Side chains at the interface of a nanobody and molybdopterin synthase

The surface covered by this nanobody combined strands, helices and a connecting loop, offering both side chains to pack against and exposed backbone for hydrogen bonds. It belonged to the molybdopterin synthase catalytic subunit from Planctomycetota. All structures and binding effects described here were computed, and none was measured.

Target sequence: MNGSAPDSEPSRPQDRIDVAIEPGGLVPSDPATFQREEEAIGGECVFRGRTRPELHPEHGALLALDYESHPTLALQSLRTIATDVVTTFGLTALSIRHASGPVAIGETSVEIVAIAGHRDAAFGGCREAIDRLKRETPIWKRERWTETTTWSDAATPIESPGHEHGENP

Starting nanobody: QVQLVESGGGLVQAGGSLRLSCAASGSTFSTYSSGWYRQAPGKERELVAAITAIDGSTYYADSVKGRFTISRDNAKNTVYLQMNSLKPEDTAVYYCAAGGGAFGSSYWGQGTQVTVSS

In silico complex, binder last:
């Protein structure tokens, strides 16, 4: 603000949509980004999907989930979802960030922040965004495991159970 | 439990055509984004074509644009890849994928071989 009252007020986004595809595990959003909308905020819902440790009898320990997509098409899908959800639930803001490539144990693969005047809209919008994301986006994951990925230690994927073709069941 | 089964691969002369099919069992394709990947020997798996659940928007890799067409038939629960004007460099195992997102299940077929001879 430059001191002139009518022409120097910073714009406050009322229907703010942010979508992104980012390489690797996500760094959590800066909480200050959303606190600037305190006048409009009664509810804020944050969802973070993280890669959990898992043990498989044959594959060993899970190391990472590897997310494949075409960034342009994935981003278009996320933007369409975000626009529909903001409209349907009357959200003040909605942020959807999704990882690409390998996401290790404990790292975040998706973050959704839904901001609304009241908590019911924030919860509803956040839930709807993740539900649609998991069905409708062209983002696909593969699992990387210790025993199967000791593939590189074996030097040859001769009788690979489709490992050279990318997927373990 | 969802299984994806590819079919329609085979040997074809350069300039020919094939149509790959990916049929789902145990669930429906109608709400899932789908894609076709291929992997040639010694190369990384690459996305060839995709179709979104939301509005049917499509993507094609530059190497196949104008020659390949992805489509979906929700009544048959099947996604197709029509491959025209095939070239030897299209030789690969082709994989169907479905699902999406961090918490969605991702389903992959076992692949179908396409071999294009000169």
């Amino acid at each position: 603000m430059n001191g002139s009252a009518p022409d120097s007020e910073p714009s406050r986004p009322q229907d703010r949509i942010d979508v992104a595809i980012e390489p690797g595990g996500l760094v959590p959003s800066d909480p200050a980004t959303f606190q600037r909308e305190e006048e409009a905020i009664g509810g804020e819902c944050v969802f973070r999907g993280r890669t959990r440790p898992e043990l498989h009898p044959e594959h060993g320990a899970l190391l990472a989930l590897d997310y494949e997509s075409h960034p342009t098409l994935a981003l278009q899908s996320l933007r369409t979802i975000a626009t529909d959800v903001v409209t349907t639930f009357g959200l003040t803001a909605l942020s959807i960030r999704h990882a690409s490539g390998p996401v290790a144990i404990g790292e975040t693969s998706v973050e959704i922040v839904a901001i609304a005047g009241h908590r019911d809209a924030a919860f509803g919008g956040c839930r709807e965004a993740i539900d649609r994301l998991k069905r409708e986006t062209p983002i696909w994951k593969r699992e990387r495991w210790t025993e199967t990925t000791t593939w590189s230690d074996a030097a040859t994927p001769i009788e690979s159970p489709g490992h050279e073709h990318g997927e373990n069941p | 439990q969802v299984q994806l089964v590819e079919s329609g691969g085979g040997l074809v002369q350069a300039g020919g055509s094939l149509r790959l099919s990916c049929a789902a069992s145990g669930s429906t394709f109608s709400t899932y984004s789908s894609g076709w990947y291929r992997q040639a020997p010694g190369k990384e798996r690459e996305l060839v074509a995709a179709i979104t659940a939301i509005d049917g928007s499509t993507y094609y890799a530059d190497s196949v644009k104008g020659r390949f067409t992805i489509s979906r038939d929700n009544a048959k629960n099947t996604v197709y890849l029509q491959m025209n004007s095939l070239k030897p460099e299209d030789t690969a195992v082709y994989y169907c994928a479905a699902g999406g997102g961090a918490f969605g299940s991702s389903y992959w077929g076992q692949g179908t071989q396409v071999t294009v001879s000169s």

Numbering runs sequentially along each chain, without an antibody scheme. Initially, the binder's CDR1 loop met target Arg135, Glu136 and Pro138, and CDR2 reached the helix bearing target Leu73. CDR3 followed the target from Lys134 to Lys141, while framework side chains helped cover target Trp140. Each variant was made from the best design so far, the baseline, and compared with it.

The first variant was G101I/A102N. Binder Gly101 had hydrogen-bonded to target Thr137 and Ile139, while Ala102 nestled among target Tyr67, His98, Ser109 and Val110. Swapped into the baseline, the pair severely impaired predicted binding. No reliable pose emerged. Crowding was plausible, although neither change was isolated.

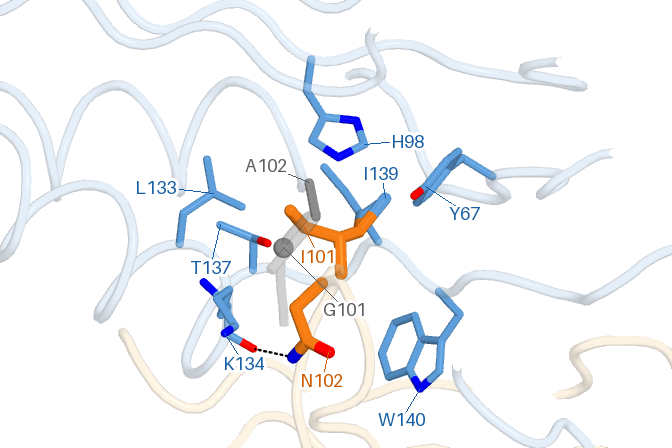
G101I/A102N near target Tyr67, His98, Thr137 and Ile139, with old side chains gray, new ones orange and target residues blue. Each close-up shows one of several predicted models, with close polar atoms joined by dashes; the text counts only contacts that most of the models share.

G99Q replaced a CDR3 glycine whose backbone bonded to target Trp140. Given this change, predicted binding dropped steeply. The binder could not be placed with confidence, suggesting little room for a side chain here.

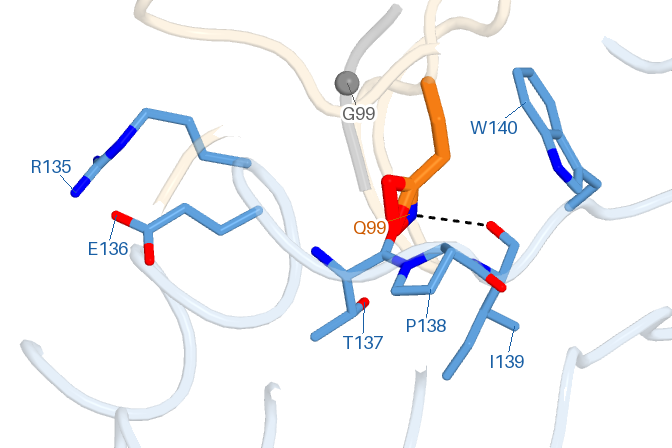
G99Q beside target Pro138, Ile139 and Trp140.

G104R altered another CDR3 glycine, a backbone partner of target Lys141. With arginine there, the complex was expected to form far less readily. Its geometry was uncertain, but a long cation near that lysine may have brought both crowding and repulsion.

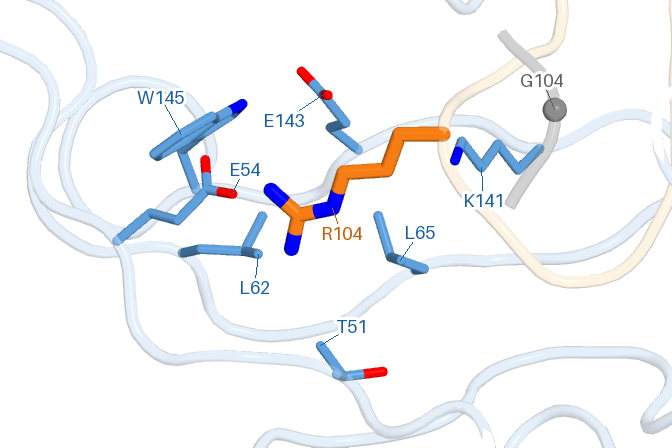
G104R laid onto the baseline pose, near target Leu65, Lys141 and Glu143.

T58G/G99L combined a change at binder Thr58, which had no lasting target contact, with another at the glycine bonded to target Trp140. Together they greatly weakened modelled binding, leaving no dependable pose. The resemblance to G99Q pointed to position 99, without clearing T58G.

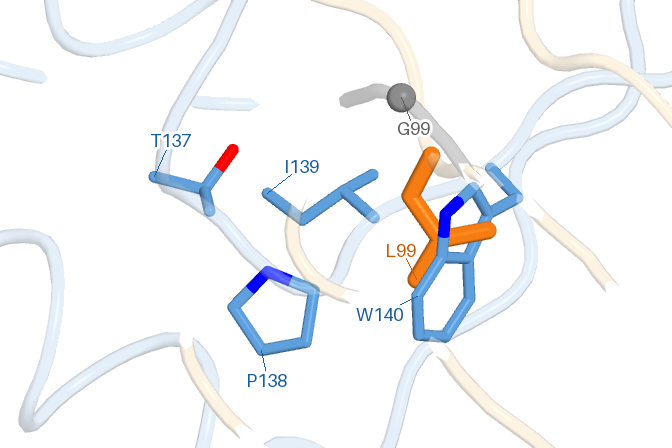
G99L laid onto the baseline pose, beside target Pro138 and Trp140.

In Y32F/S106Y, binder Tyr32 had grazed target Arg135, and Ser106 had rested against target Trp140 and Lys141, bonding to the latter's backbone. Predicted binding fell sharply. Without a trustworthy pose, the loss could not be assigned to either change.

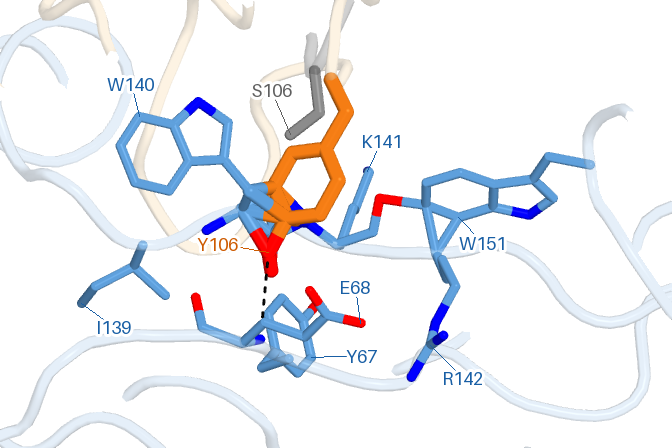
S106Y near target Trp140, Lys141 and Trp151.

S33R replaced a CDR1 serine that bonded to the backbone of target Arg135 and Glu136 and lay against Pro138. The complex was predicted to form much less readily. No convincing arrangement was found, probably because arginine was too large for so close an approach.

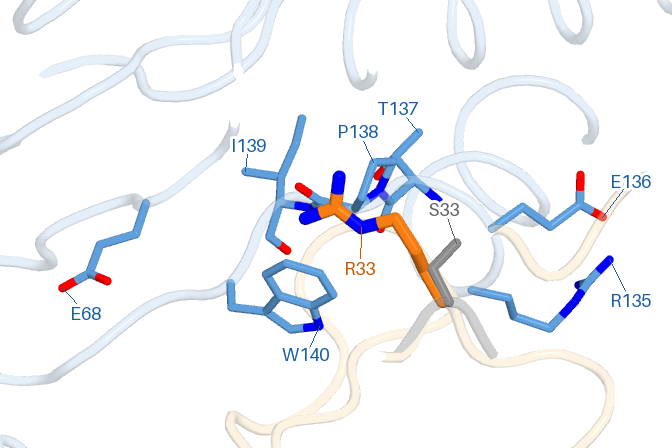
S33R laid onto the baseline pose, near target Arg135, Glu136 and Pro138.

A102G removed the binder methyl group lying among target Tyr67, His98, Ser109 and Val110. The change boosted predicted binding and entered the baseline. Glycine gave up that packing but kept a backbone hydrogen bond to target His98 and traded one with Lys141 for one with Tyr67. Elsewhere, binder Tyr37 gained a bond to target Glu68. Glycine's flexibility may have let the loop settle more comfortably against the strands.

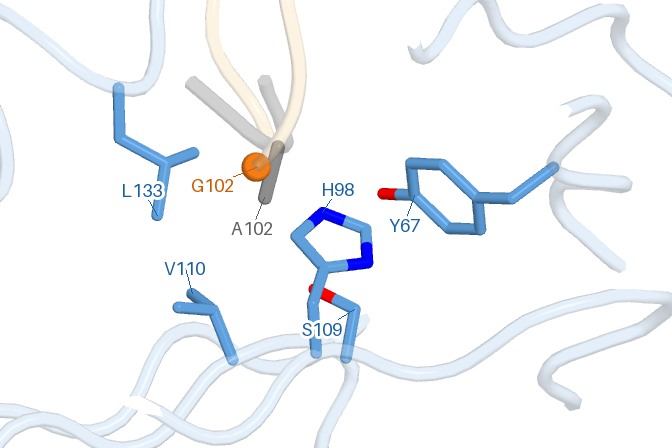
A102G among target Tyr67, His98, Ser109 and Val110.

A53P/S106Q changed binder Ala53, which leaned on target Glu136, and Ser106, still bonded to the backbone of target Lys141. Predicted binding rose greatly, and both changes were carried forward. Pro53 kept alanine's contact. Gln106 retained serine's bond, packed against target Trp140, Lys141 and Ser152, and added bonds to the backbone of Ser152 and Ala154. Glutamine's reach offered a likely explanation, though proline may also have helped by stiffening CDR2.

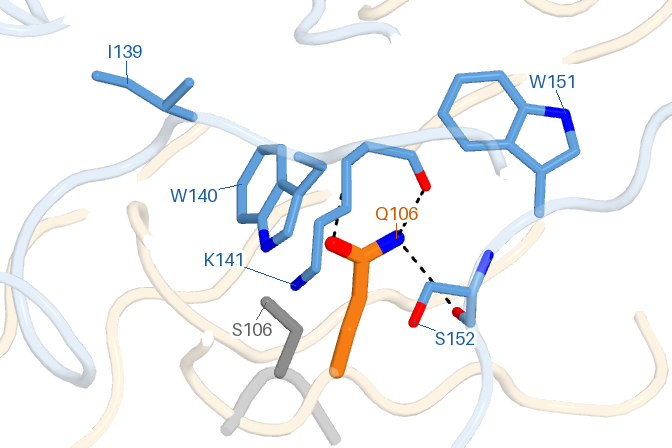
S106Q beside target Trp140, Lys141 and Ser152.

F103H/G104Y altered binder Phe103, lying over target Gly49 and Arg50, and Gly104, bonded to target Lys141. The complex was expected to form far less readily. His103 now bonded to target Lys141 and Tyr104 lay against target Lys134, while binder Gly102 lost both its hydrogen bonds. The pair apparently pulled the loop tip out of position.

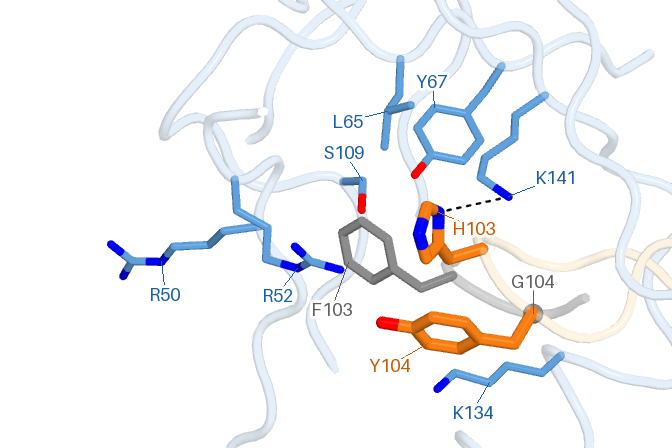
F103H/G104Y near target Arg50, Lys134 and Lys141.

T31L/G35S involved two light contacts, binder Thr31 with target Arg135 and Glu136, and Gly35 with target Trp140. The pair badly impaired computed binding. Both contacts stayed light, but binder Ser33 left target Pro138 and binder Tyr37 left target Glu68, suggesting an indirect disturbance.

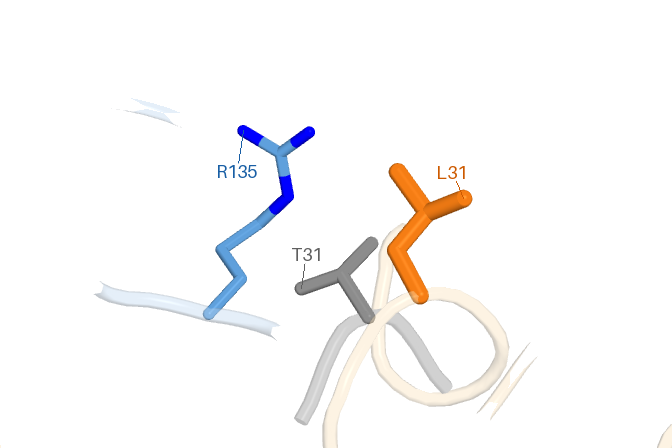
T31L beside target Arg135.

Y107K replaced a CDR3 ring resting on target Ala154 and Ala155. Predicted binding dropped heavily. Lysine only brushed that stretch, and binder Tyr37 again lost target Glu68. A broad ring probably suited those small nonpolar residues better than a flexible, charged chain.

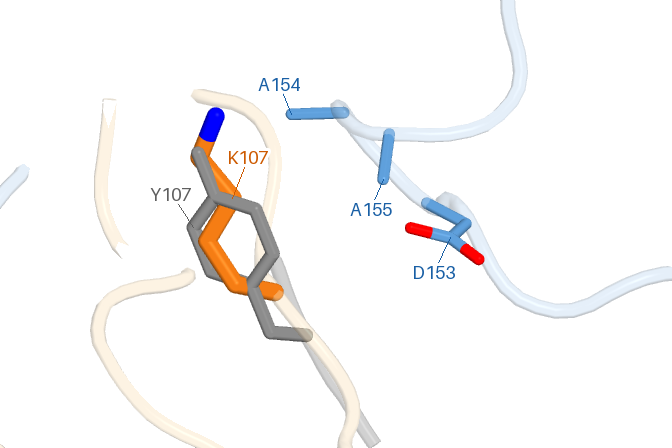
Y107K near target Asp153, Ala154 and Ala155.

Y32K removed a CDR1 ring that by now packed against target Arg135. The complex was predicted to form less readily. Lysine scarcely reached the arginine, and binder Gly100 lost its backbone bond to target Lys134. Lost packing and like-charge repulsion were both plausible causes.

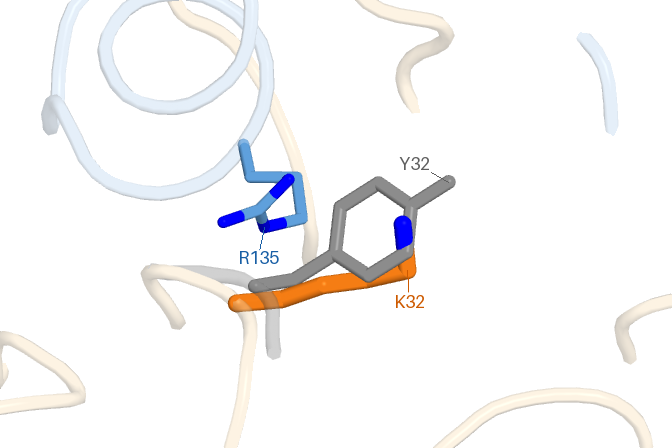
Y32K beside target Arg135.

G102T put a branched side chain on the glycine bonded to target Tyr67 and His98. Swapped into the baseline, it weakened predicted binding. Yet threonine hydrogen-bonded to target Tyr67, His98 and Ser109 and packed against Val110. These contacts did not explain the loss, though glycine's earlier advantage over alanine hinted that side chains here strained the loop.

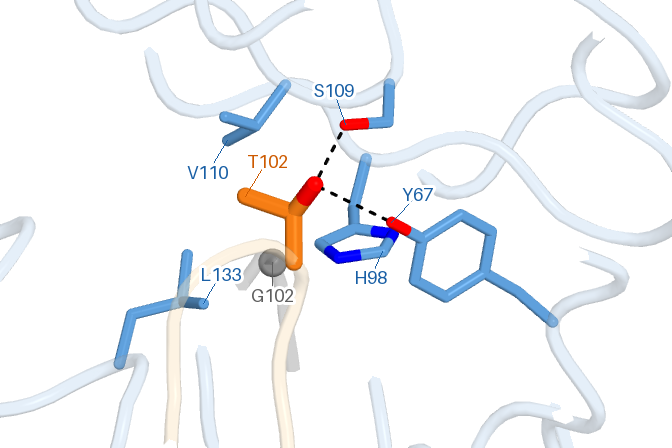
G102T among target Tyr67, His98, Ser109 and Val110.

G35N changed only the CDR1 glycine at the edge of target Trp140. Modelled binding fell steeply. Asparagine found no stable partner, and binder Ser33 lost its packing against target Pro138, as did Gln106 its bond to target Ser152. Added bulk may have displaced neighbouring residues, which would also fit the variant containing G35S.

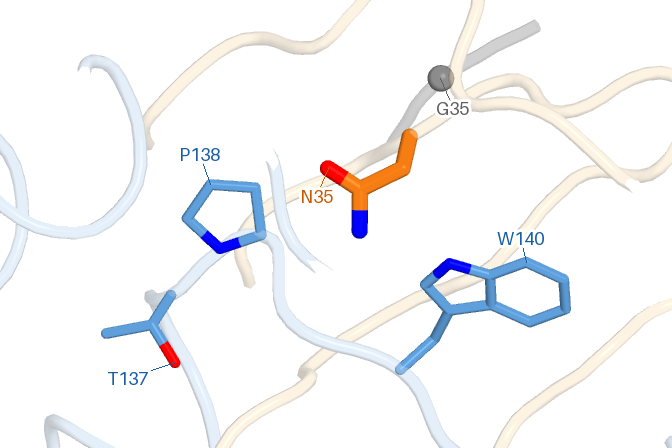
G35N near target Pro138 and Trp140.

P53F exchanged the CDR2 proline lying against target Glu136. The complex was expected to form much less readily. Phenylalanine kept that contact, but binder Tyr37 parted from target Glu68. The position seemed to suit a compact residue, with a large ring perhaps shifting the binder.

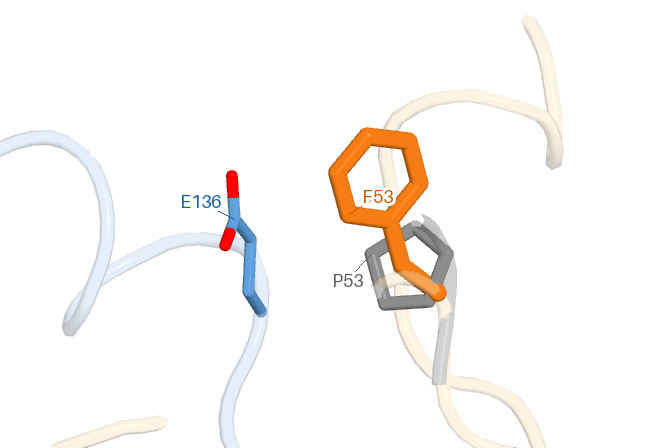
P53F beside target Glu136.

G102D introduced a charge at the glycine bonded to target Tyr67 and His98. It severely impaired predicted binding. Aspartate abandoned those partners and formed a salt bridge with target Lys134, while binder Gly104 lost its bond to target Lys141. The new ion pair apparently could not repay the cost of rearranging the loop.

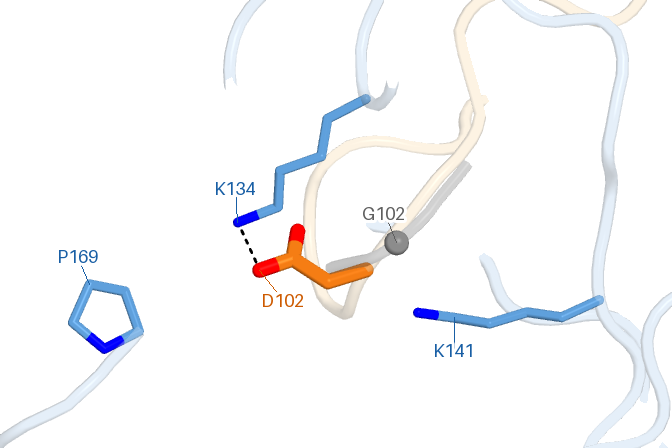
G102D near target Lys134 and Lys141, with the baseline binder laid onto the new pose.

G101D replaced a glycine then paired, backbone to backbone, with target Leu133 and Thr137. Predicted binding dropped sharply. Aspartate lost both bonds and made only glancing contacts. Consistent with the variant containing G101I, this close approach probably required glycine.

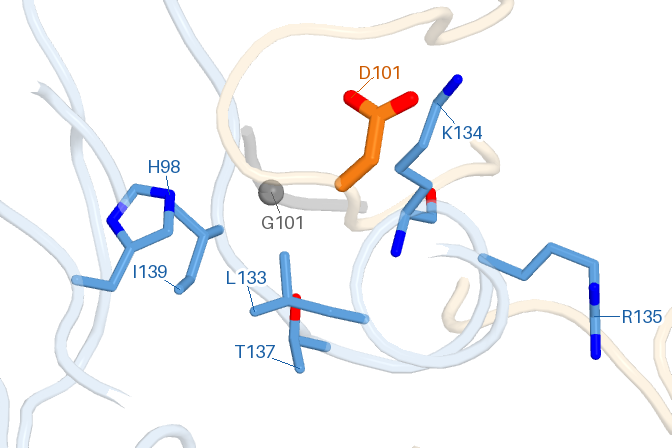
G101D near target Leu133, Lys134, Thr137 and Ile139.

S34V changed a CDR1 serine in faint contact with target Trp140. The complex was predicted to form more readily, and the change was kept. Valine itself still hardly met the target, but binder Thr31 gained a bond to target Arg135, Ser33 packed against target Thr137, and Ala97 against target Trp140. Although binder Gly101 lost its bond to target Thr137, valine may have helped overall by bracing CDR1.

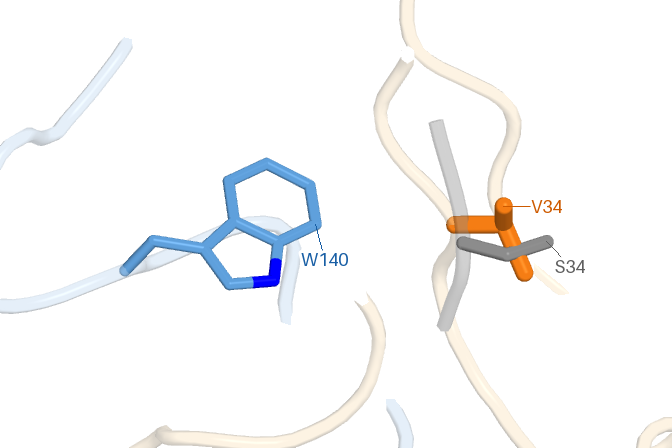
S34V near target Trp140.

The best design overall therefore carried S34V/A53P/A102G/S106Q. It had a confidently modelled interface and far better predicted binding than the starting nanobody.

Final nanobody: QVQLVESGGGLVQAGGSLRLSCAASGSTFSTYSVGWYRQAPGKERELVAAITPIDGSTYYADSVKGRFTISRDNAKNTVYLQMNSLKPEDTAVYYCAAGGGGFGSQYWGQGTQVTVSS

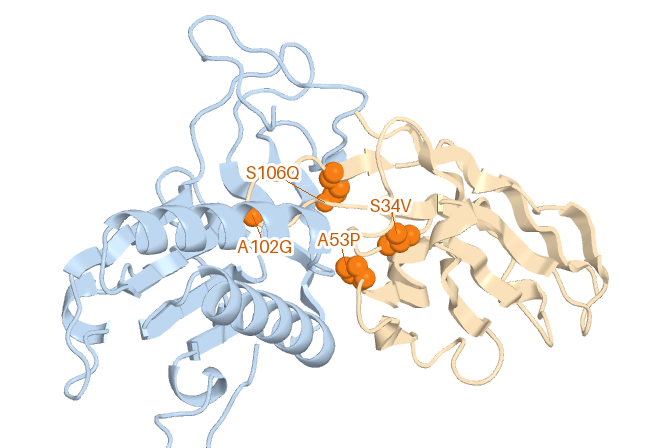
The final complex, with the target pale blue, the binder pale orange and the side chains changed by S34V/A53P/A102G/S106Q as orange spheres.

Against this target, the predictions favored a glycine-rich CDR3 that bound through its backbone. Glycines at binder positions 99 to 102 and 104 supplied hydrogen bonds to target Tyr67, His98, Lys134, Trp140 and Lys141. Around them, the preferred design had a long, neutral polar side chain at 106 reaching target Ser152, and aromatic rings at 32, 103 and 107 against target Arg135, Arg50 and Ala154, respectively. It also had small residues at 33 and 35, valine at 34, compact proline at 53, and framework Tyr37 bonded to target Glu68. The predictions argued against lysine in place of the tyrosines at 32 and 107, and against bulk or charge where the binder's backbone ran close to the target, even when the new side chain offered a hydrogen bond or salt bridge.